The target is an acyltransferase from Campylobacterales.

Target sequence: GYIIVKKRTYINNNFALTALRHKITIGENCFIGVNFQALNADFHGIRIKERSNYDAIKSTDIDIGDDCFIGNNVIILKGVKLGRGCVVAAGSVVTQSFEADSLIAGNPARLVRRIEQ

Starting nanobody, numbered sequentially along the chain: QVQLVESGGGLVQAGGSLRLSCAASRRIFRNMDFAWFRQAPGKEREFVAKIDFVSESITYGDSVKGRFTISRDNAEYLVYLQMDSLKPEDTAVYYCAADFPGSGGIGPESFAYWGQGTQVTVSS

Backbone model:
């Protein structure tokens, strides 16, 4: 897989972006806190005893839109698409997609409210 | 890269009012938790007020409750501290502080970003 981080995006220390077969895209002008993780596949503690089990690991694109503001210690899981201008509160685990201008928080993350930009 | 700039400080007579402003360097940073702290000569920084981005809750220090109001202006991307019924004991350098939304806490250690401060002097 591969990783695309667009211009003027800042990602703070100790981040991990792990792309298997598919991609992770982070838009322009994002500001992302410390310990950010994005994993586009289910990386369980799997004992690989057969090749077919390894190939069965599911992977789906992660897309983070432009102008997103992501707090410290956030985890983004496979298939998540965040629209432009989303704000993710610190410590959130994002397992589903959210429309533009959404404030989301929690584990699993839920919509708190829409943001007037 | 987060830069916070305070303004509105000055000299005011006891019983008067003053409004401080805090501007963040980029529009995206308006989506932070914001707080005001103050430091009088020879004292440690004291919590004044916080506005939480996620919950929208507001917390005040005991010494300023009922006299000070923190607010934000989304259209101007500013955070304000309205200070009424000022006392000589309110004399201090006032600092704007910020951190990512949802970080919690009201101690100075809970905020990663700080302004340079603006002097407020209340004469008797």
């Amino acid at each position: 897989g591969y990783i695309i981080v667009k211009k003027r995006t800042y990602i703070n220390n100790n981040f991990a972006l792990t792309a298997l077969r598919h991609k992770i895209t982070i838009g322009e002008n994002c500001f992302i806190g410390v310990n950010f993780q994005a994993l586009n596949a289910d990386f369980h503690g799997i004992r690989i005893k057969e090749r077919s089990n390894y190939d069965a690991i599911k992977s789906t694109d992660i897309d983070i839109g432009d102008d997103c503001f992501i707090g410290n210690n956030v985890i983004i899981l496979k298939g998540v698409k965040l629209g432009r201008g989303c704000v993710v509160a610190a410590g959130s685990v994002v397992t589903q997609s959210f429309e533009a201008d959404s404030l989301i928080a929690g584990n699993p993350a839920r919509l708190v409210r829409r943001i007037e930009q | 890269q987060v830069q916070l700039v305070e303004s509105g400080g000055g000299l005011v007579q006891a019983g008067g009012s003053l409004r401080l402003s805090c501007a963040a360097s980029r529009r995206i940073f308006r989506n932070m938790d914001f707080a005001w702290f103050r430091q009088a000569p020879g004292k440690e920084r004291e919590f004044v007020a916080k506005i939480d981005f996620v919950s929208e809750s507001i917390t005040y220090g005991d010494s300023v409750k009922g006299r000070f109001t923190i607010s934000r202006d989304n259209a101007e991307y500013l955070v304000y501290l309205q200070m009424d019924s000022l006392k000589p004991e309110d004399t201090a350098v006032y600092y704007c502080a910020a951190d990512f939304p949802g970080s919690g806490g009201i101690g100075p250690e809970s905020f990663a970003y700080w302004g340079q401060g603006t002097q407020v002097t209340v004469s008797s």

All structures and binding outcomes here come from computation, and none from experiment.

Problem: What does Met32Ser in the binder's CDR1 do?

Solution: Predicted binding is greatly reduced against the starting design, which is the first baseline. Met32 rests against target Phe69, whereas the serine variant cannot be placed reliably on the target. A short polar side chain probably cannot replace methionine's hydrophobic cover of that ring.

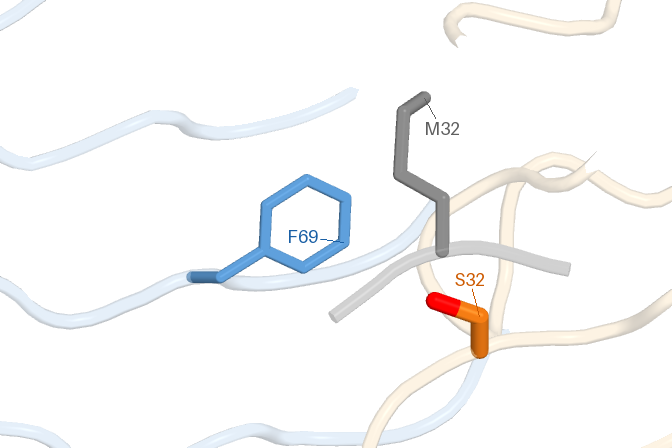
Met32Ser beside target Phe69, with the old side chain gray, the new one orange and target residues blue. Here and below, any dashes link polar atoms that lie close in one sampled model; the text follows the consensus of the predictions, so the two can differ.

Problem: How does Arg26Tyr in CDR1 fare?

Solution: It ranks far lower. Arg26 only grazes target Asn29, and tyrosine finds no lasting partner. Binder Val2 and Phe29 lose target Phe31, though Ile28 gains it, and Arg27 loses its hydrogen bond to target Gln117. The mutation may disturb the whole loop.

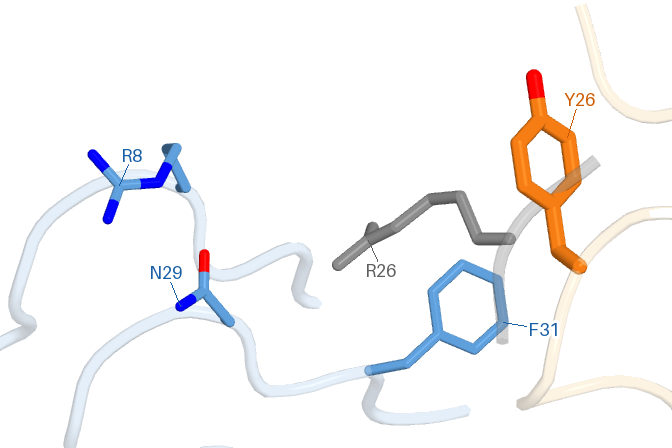
Arg26Tyr with target Arg8, Asn29 and Phe31.

Problem: What follows from Arg27Thr, also in CDR1?

Solution: The predicted effect is negative. Arg27 hydrogen-bonds to the backbone of target Gln117, while threonine, probably too short to reach, makes no consistent contact.

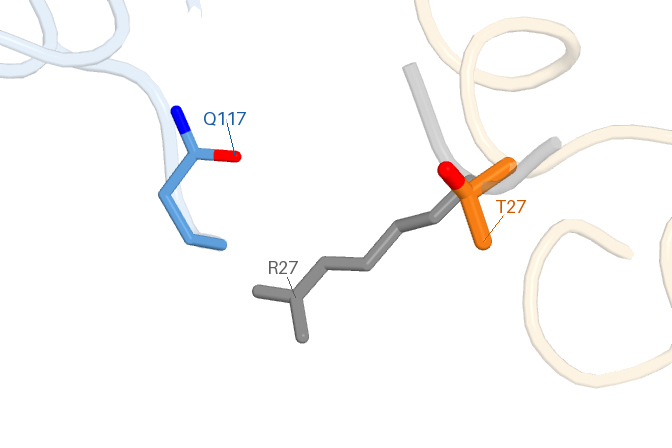
Arg27Thr with target Gln117.

Problem: What happens with Pro101Ser in CDR3?

Solution: Predicted binding is reduced. Serine keeps the backbone hydrogen bond to target Ala90 but gives up proline's contact with target Phe69. CDR1 contacts change too, with binder Phe29 leaving both target Phe31 and Phe69. Proline likely supplies a nonpolar surface and useful stiffness.

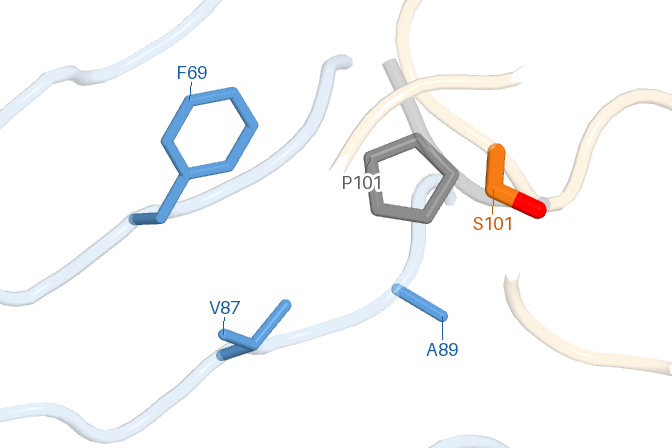
Pro101Ser with target Phe69, Val87 and Ala89.

Problem: How does Phe53Leu in CDR2 compare with the baseline?

Solution: The variant ranks much lower. The backbone hydrogen bond to target Arg113 survives, but leucine misses target Leu103, which the larger ring reaches. CDR1 also trades partners, and binder Phe29 loses its aromatic contacts.

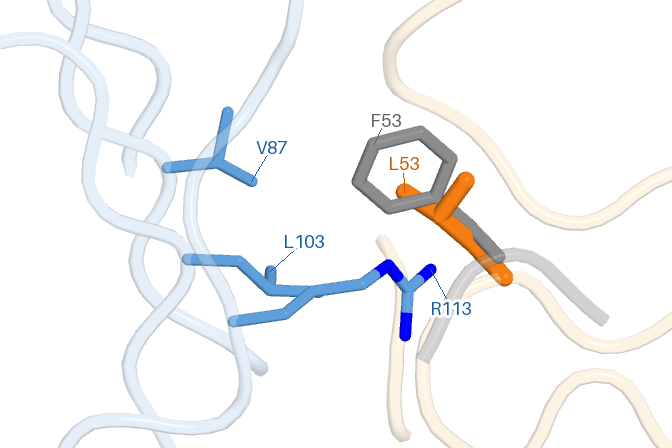
Phe53Leu with target Val87, Leu103 and Arg113.

Problem: What is the effect of Phe100Trp in CDR3?

Solution: Predicted binding is reduced. Phe100 lies across target Phe31, Gly33 and the stretch from Phe69 to Asn72. Tryptophan keeps all this and adds target Ile32 and a hydrogen bond to Asn72, while binder Arg30 stops resting against target Gln117. These contacts do not readily explain the drop.

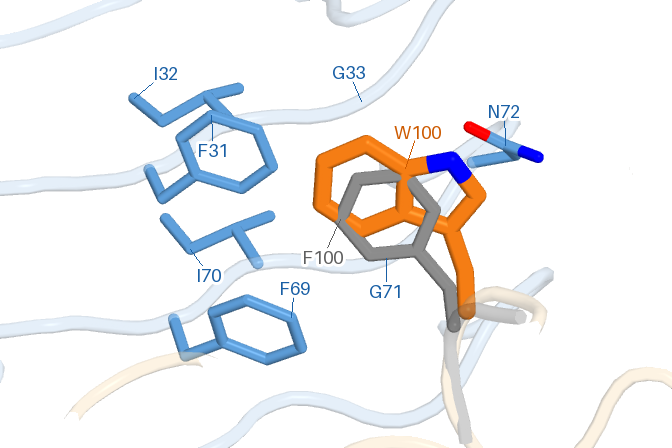
Phe100Trp with target Phe31, Ile32, Gly33 and Phe69 through Asn72.

Problem: Where does Phe29Ser in CDR1 rank?

Solution: Far lower than the baseline. Binder Phe29 touches target Phe31 and Phe69, and serine holds neither. Binder Val2, Arg27 and Phe100 also lose contacts. These target rings appear to need a hydrophobic partner here.

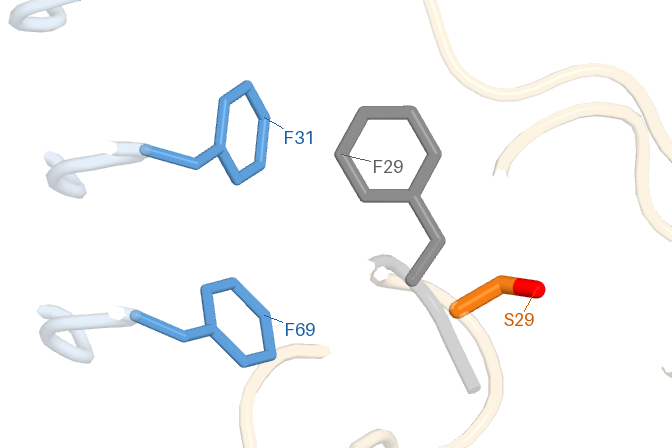
Phe29Ser with target Phe31 and Phe69.

Problem: What does Phe100Thr in CDR3 do?

Solution: Predicted binding is improved, and this variant becomes the baseline. Threonine gives up target Phe31, Gly33 and Ile70, stays against Phe69, Gly71 and Asn72, and hydrogen-bonds to both the backbone and side chain of Asn72. Binder Asp99 now bonds to target Asn72, and binder Tyr113 to target Asn12. Since tryptophan also bonds to Asn72, the advantage may lie in a small polar residue letting its neighbors approach.

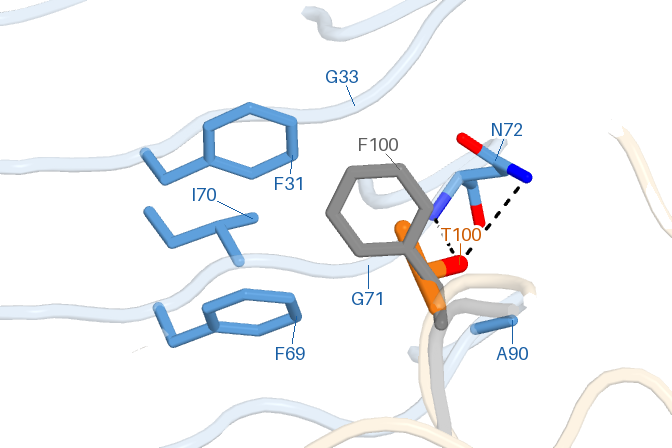
Phe100Thr with target Phe31, Gly33, Phe69 through Asn72, and Ala90.

Problem: How does Phe53Tyr in CDR2 fare?

Solution: Predicted binding is essentially unchanged, so the baseline stays. Phe53 now touches target Val87 as well as Leu103. Tyrosine loses Val87 but keeps Leu103 and the backbone bond to target Arg113, suggesting that either aromatic ring serves.

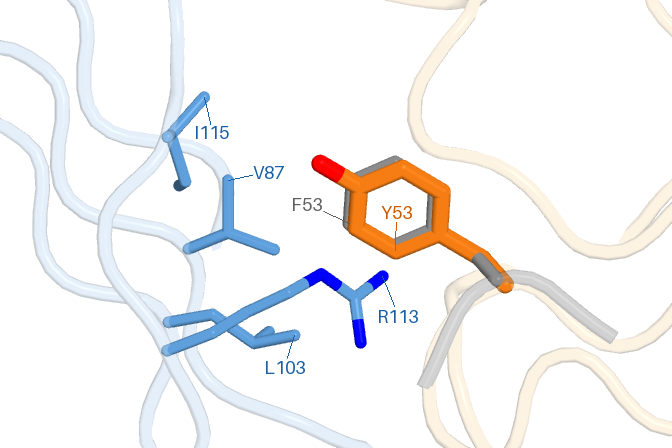
Phe53Tyr with target Val87, Leu103, Arg113 and Ile115.

Problem: What comes of Tyr113Asn in CDR3?

Solution: The predicted effect is strongly negative. Binder Tyr113 hydrogen-bonds to target Asn12, and its replacement has no persistent partner. Asparagine can form such bonds but probably lacks the reach.

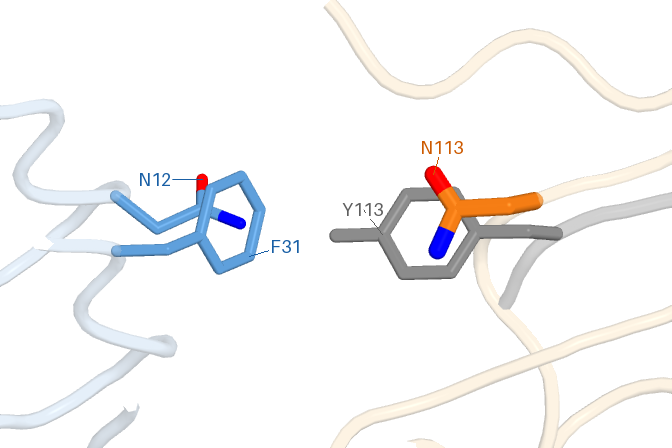
Tyr113Asn with target Asn12 and Phe31.

Problem: What happens with Phe29Leu in CDR1?

Solution: It ranks higher and is carried forward. Leucine keeps target Phe31 and releases Phe69. Binder Ile28 gains target Cys30 and Phe31, although Arg27 loses its bond to target Gln117. Unlike serine, leucine remains hydrophobic, and its smaller size may let Ile28 settle closer.

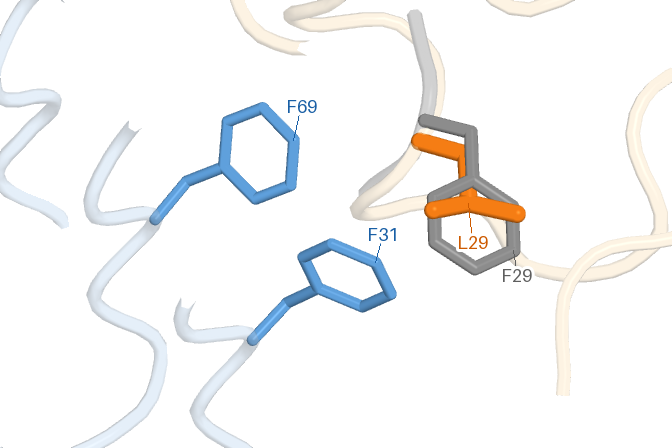
Phe29Leu with target Phe31 and Phe69.

Problem: How does Ala112Glu in CDR3 compare?

Solution: Predicted binding is reduced. Alanine has no regular contact, whereas glutamate hydrogen-bonds to target Asn12, and binder Met32 gains target Phe31. The contacts leave the loss unexplained, though stripping water from a charged group could cost more than the bond returns.

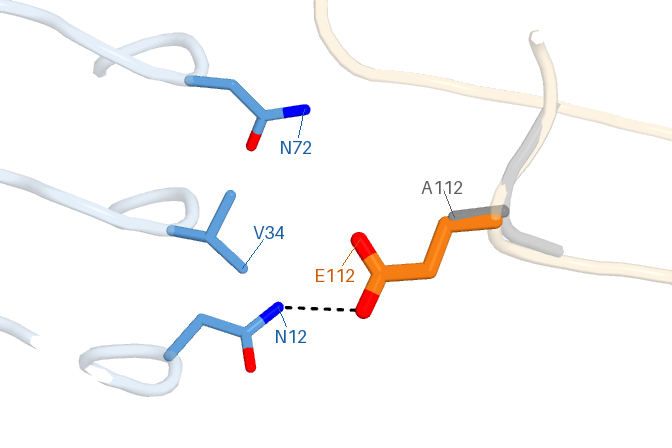
Ala112Glu with target Asn12, Val34 and Asn72.

Problem: What is the effect of Ile28Leu in CDR1?

Solution: The variant ranks lower. Both side chains meet target Cys30, Phe31 and Phe69, but leucine loses Asp67, while binder Leu29 picks up target Phe69. As the two are isomers, isoleucine's branching near the backbone probably fits better.

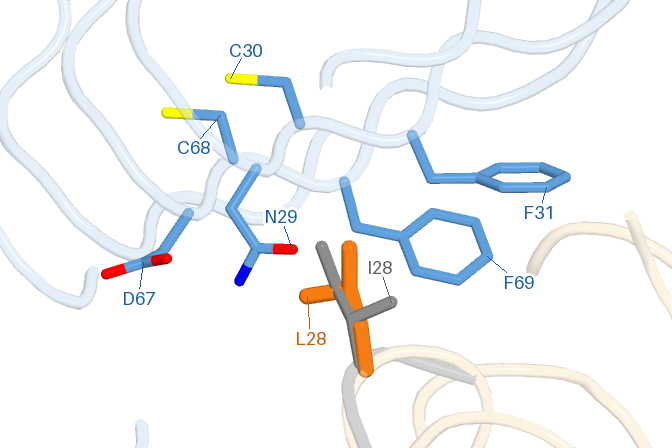
Ile28Leu with target Asn29 through Phe31 and Asp67 through Phe69.

Problem: What does Phe53Leu do in a baseline carrying Leu29 and Thr100?

Solution: The predicted effect is negative again, though less severe. Leucine retains the backbone bond to target Arg113 but loses Val87 and Leu103. With no contacts changing elsewhere, the case for an aromatic ring here is clearer.

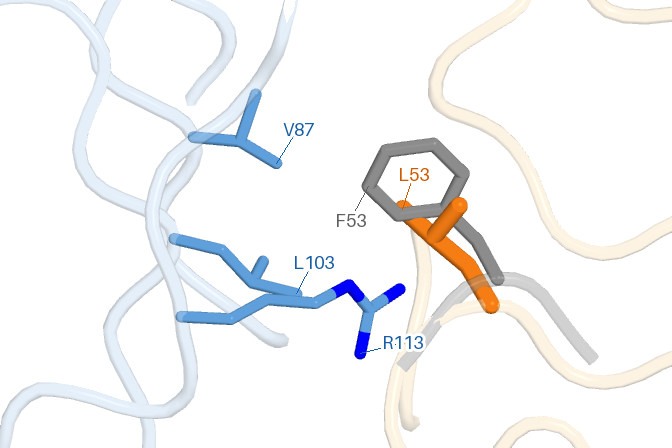
Phe53Leu with target Val87, Leu103 and Arg113.

Problem: Where does Asn31Phe in CDR1 rank?

Solution: Higher, making it the new baseline. Asparagine sits against target Phe69 and Val87. Phenylalanine keeps both and extends to target Ile115, while binder Met32 gains the target's own Phe31. A nonpolar ring likely suits this hydrophobic patch better than an amide.

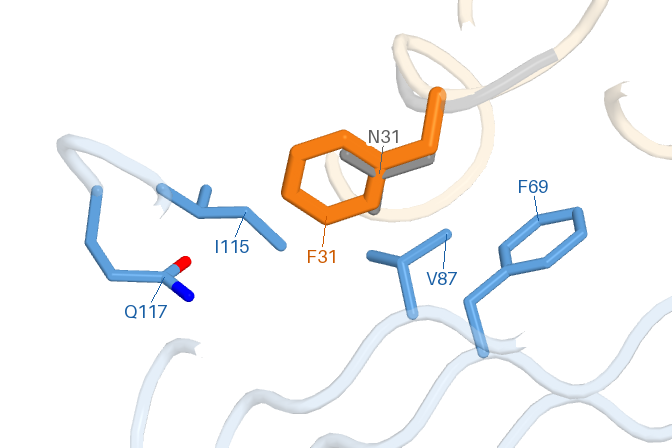
Asn31Phe with target Phe69, Val87, Ile115 and Gln117.

Problem: What follows from Leu29Gly in CDR1?

Solution: Predicted binding is reduced. Glycine has no side chain to continue leucine's contact with target Phe31. Binder Ile28 loses target Cys30, Met32 loses target Phe31, and Arg30 swaps its bond to target Gln117 for the backbone of Glu116. Lost hydrophobic bulk and a looser loop may both contribute.

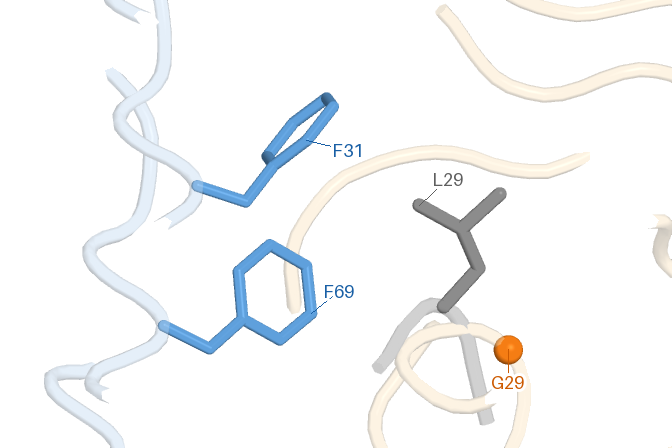
Leu29Gly with target Phe31 and Phe69.

Problem: How does Asp99Lys in CDR3 fare?

Solution: It ranks lower. Aspartate hydrogen-bonds to target Asn72, while lysine finds no stable partner. Binder Thr100 also loses target Phe69, Gly71 and one bond to Asn72, despite gains for binder Arg26, Ile28 and Phe53. The long, positive side chain seems to unsettle this polar network.

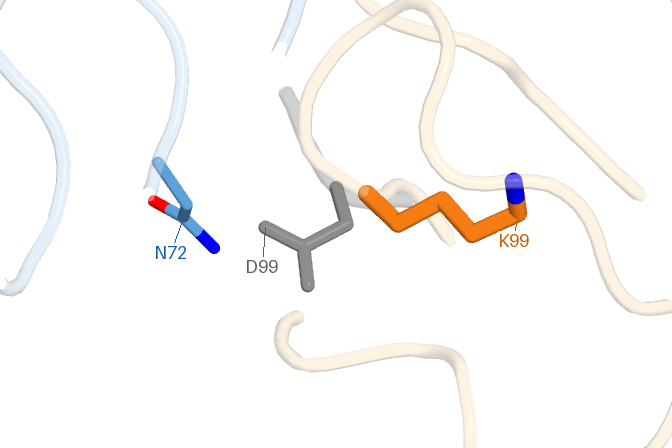
Asp99Lys with target Asn72.

The best design overall combines Phe29Leu, Asn31Phe and Phe100Thr. It ranks far higher than the start, and its interface is predicted with confidence.

Final sequence: QVQLVESGGGLVQAGGSLRLSCAASRRILRFMDFAWFRQAPGKEREFVAKIDFVSESITYGDSVKGRFTISRDNAEYLVYLQMDSLKPEDTAVYYCAADTPGSGGIGPESFAYWGQGTQVTVSS

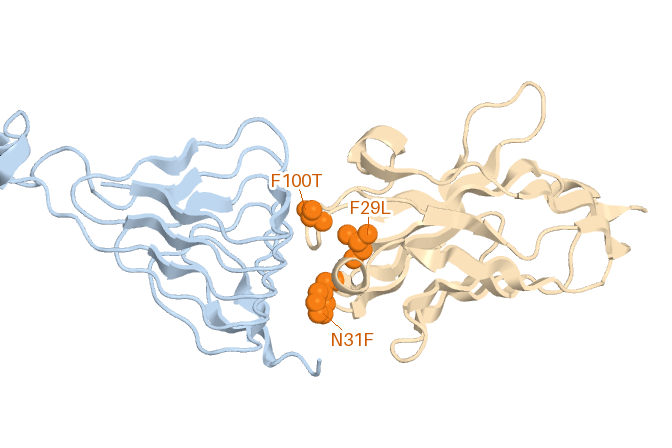
The final complex, with the target pale blue, the binder pale orange and side chains that differ from the start as orange spheres.

The predictions favor hydrophobic cover over target Phe31 and Phe69, extending to Val87 and Ile115. On the binder, that means isoleucine at 28, leucine at 29, phenylalanine at 31, methionine at 32 and proline at 101. Binder position 53 needs an aromatic ring against target Leu103. Nearby, the CDR2 backbone bonds to target Arg113, and binder Glu56 forms a salt bridge with it, although that pairing is untested by mutation.

At the polar sites, the predictions favor binder Asp99 and a small Thr100 against target Asn72, Tyr113 reaching target Asn12, and Arg27 reaching target Gln117. Arg26 is worth keeping despite its faint contact. They disfavor serine or glycine in the hydrophobic cluster, leucine at 28 or 53, lysine at 99, tryptophan at 100 and glutamate at 112. The last two show that an extra contact need not improve predicted binding.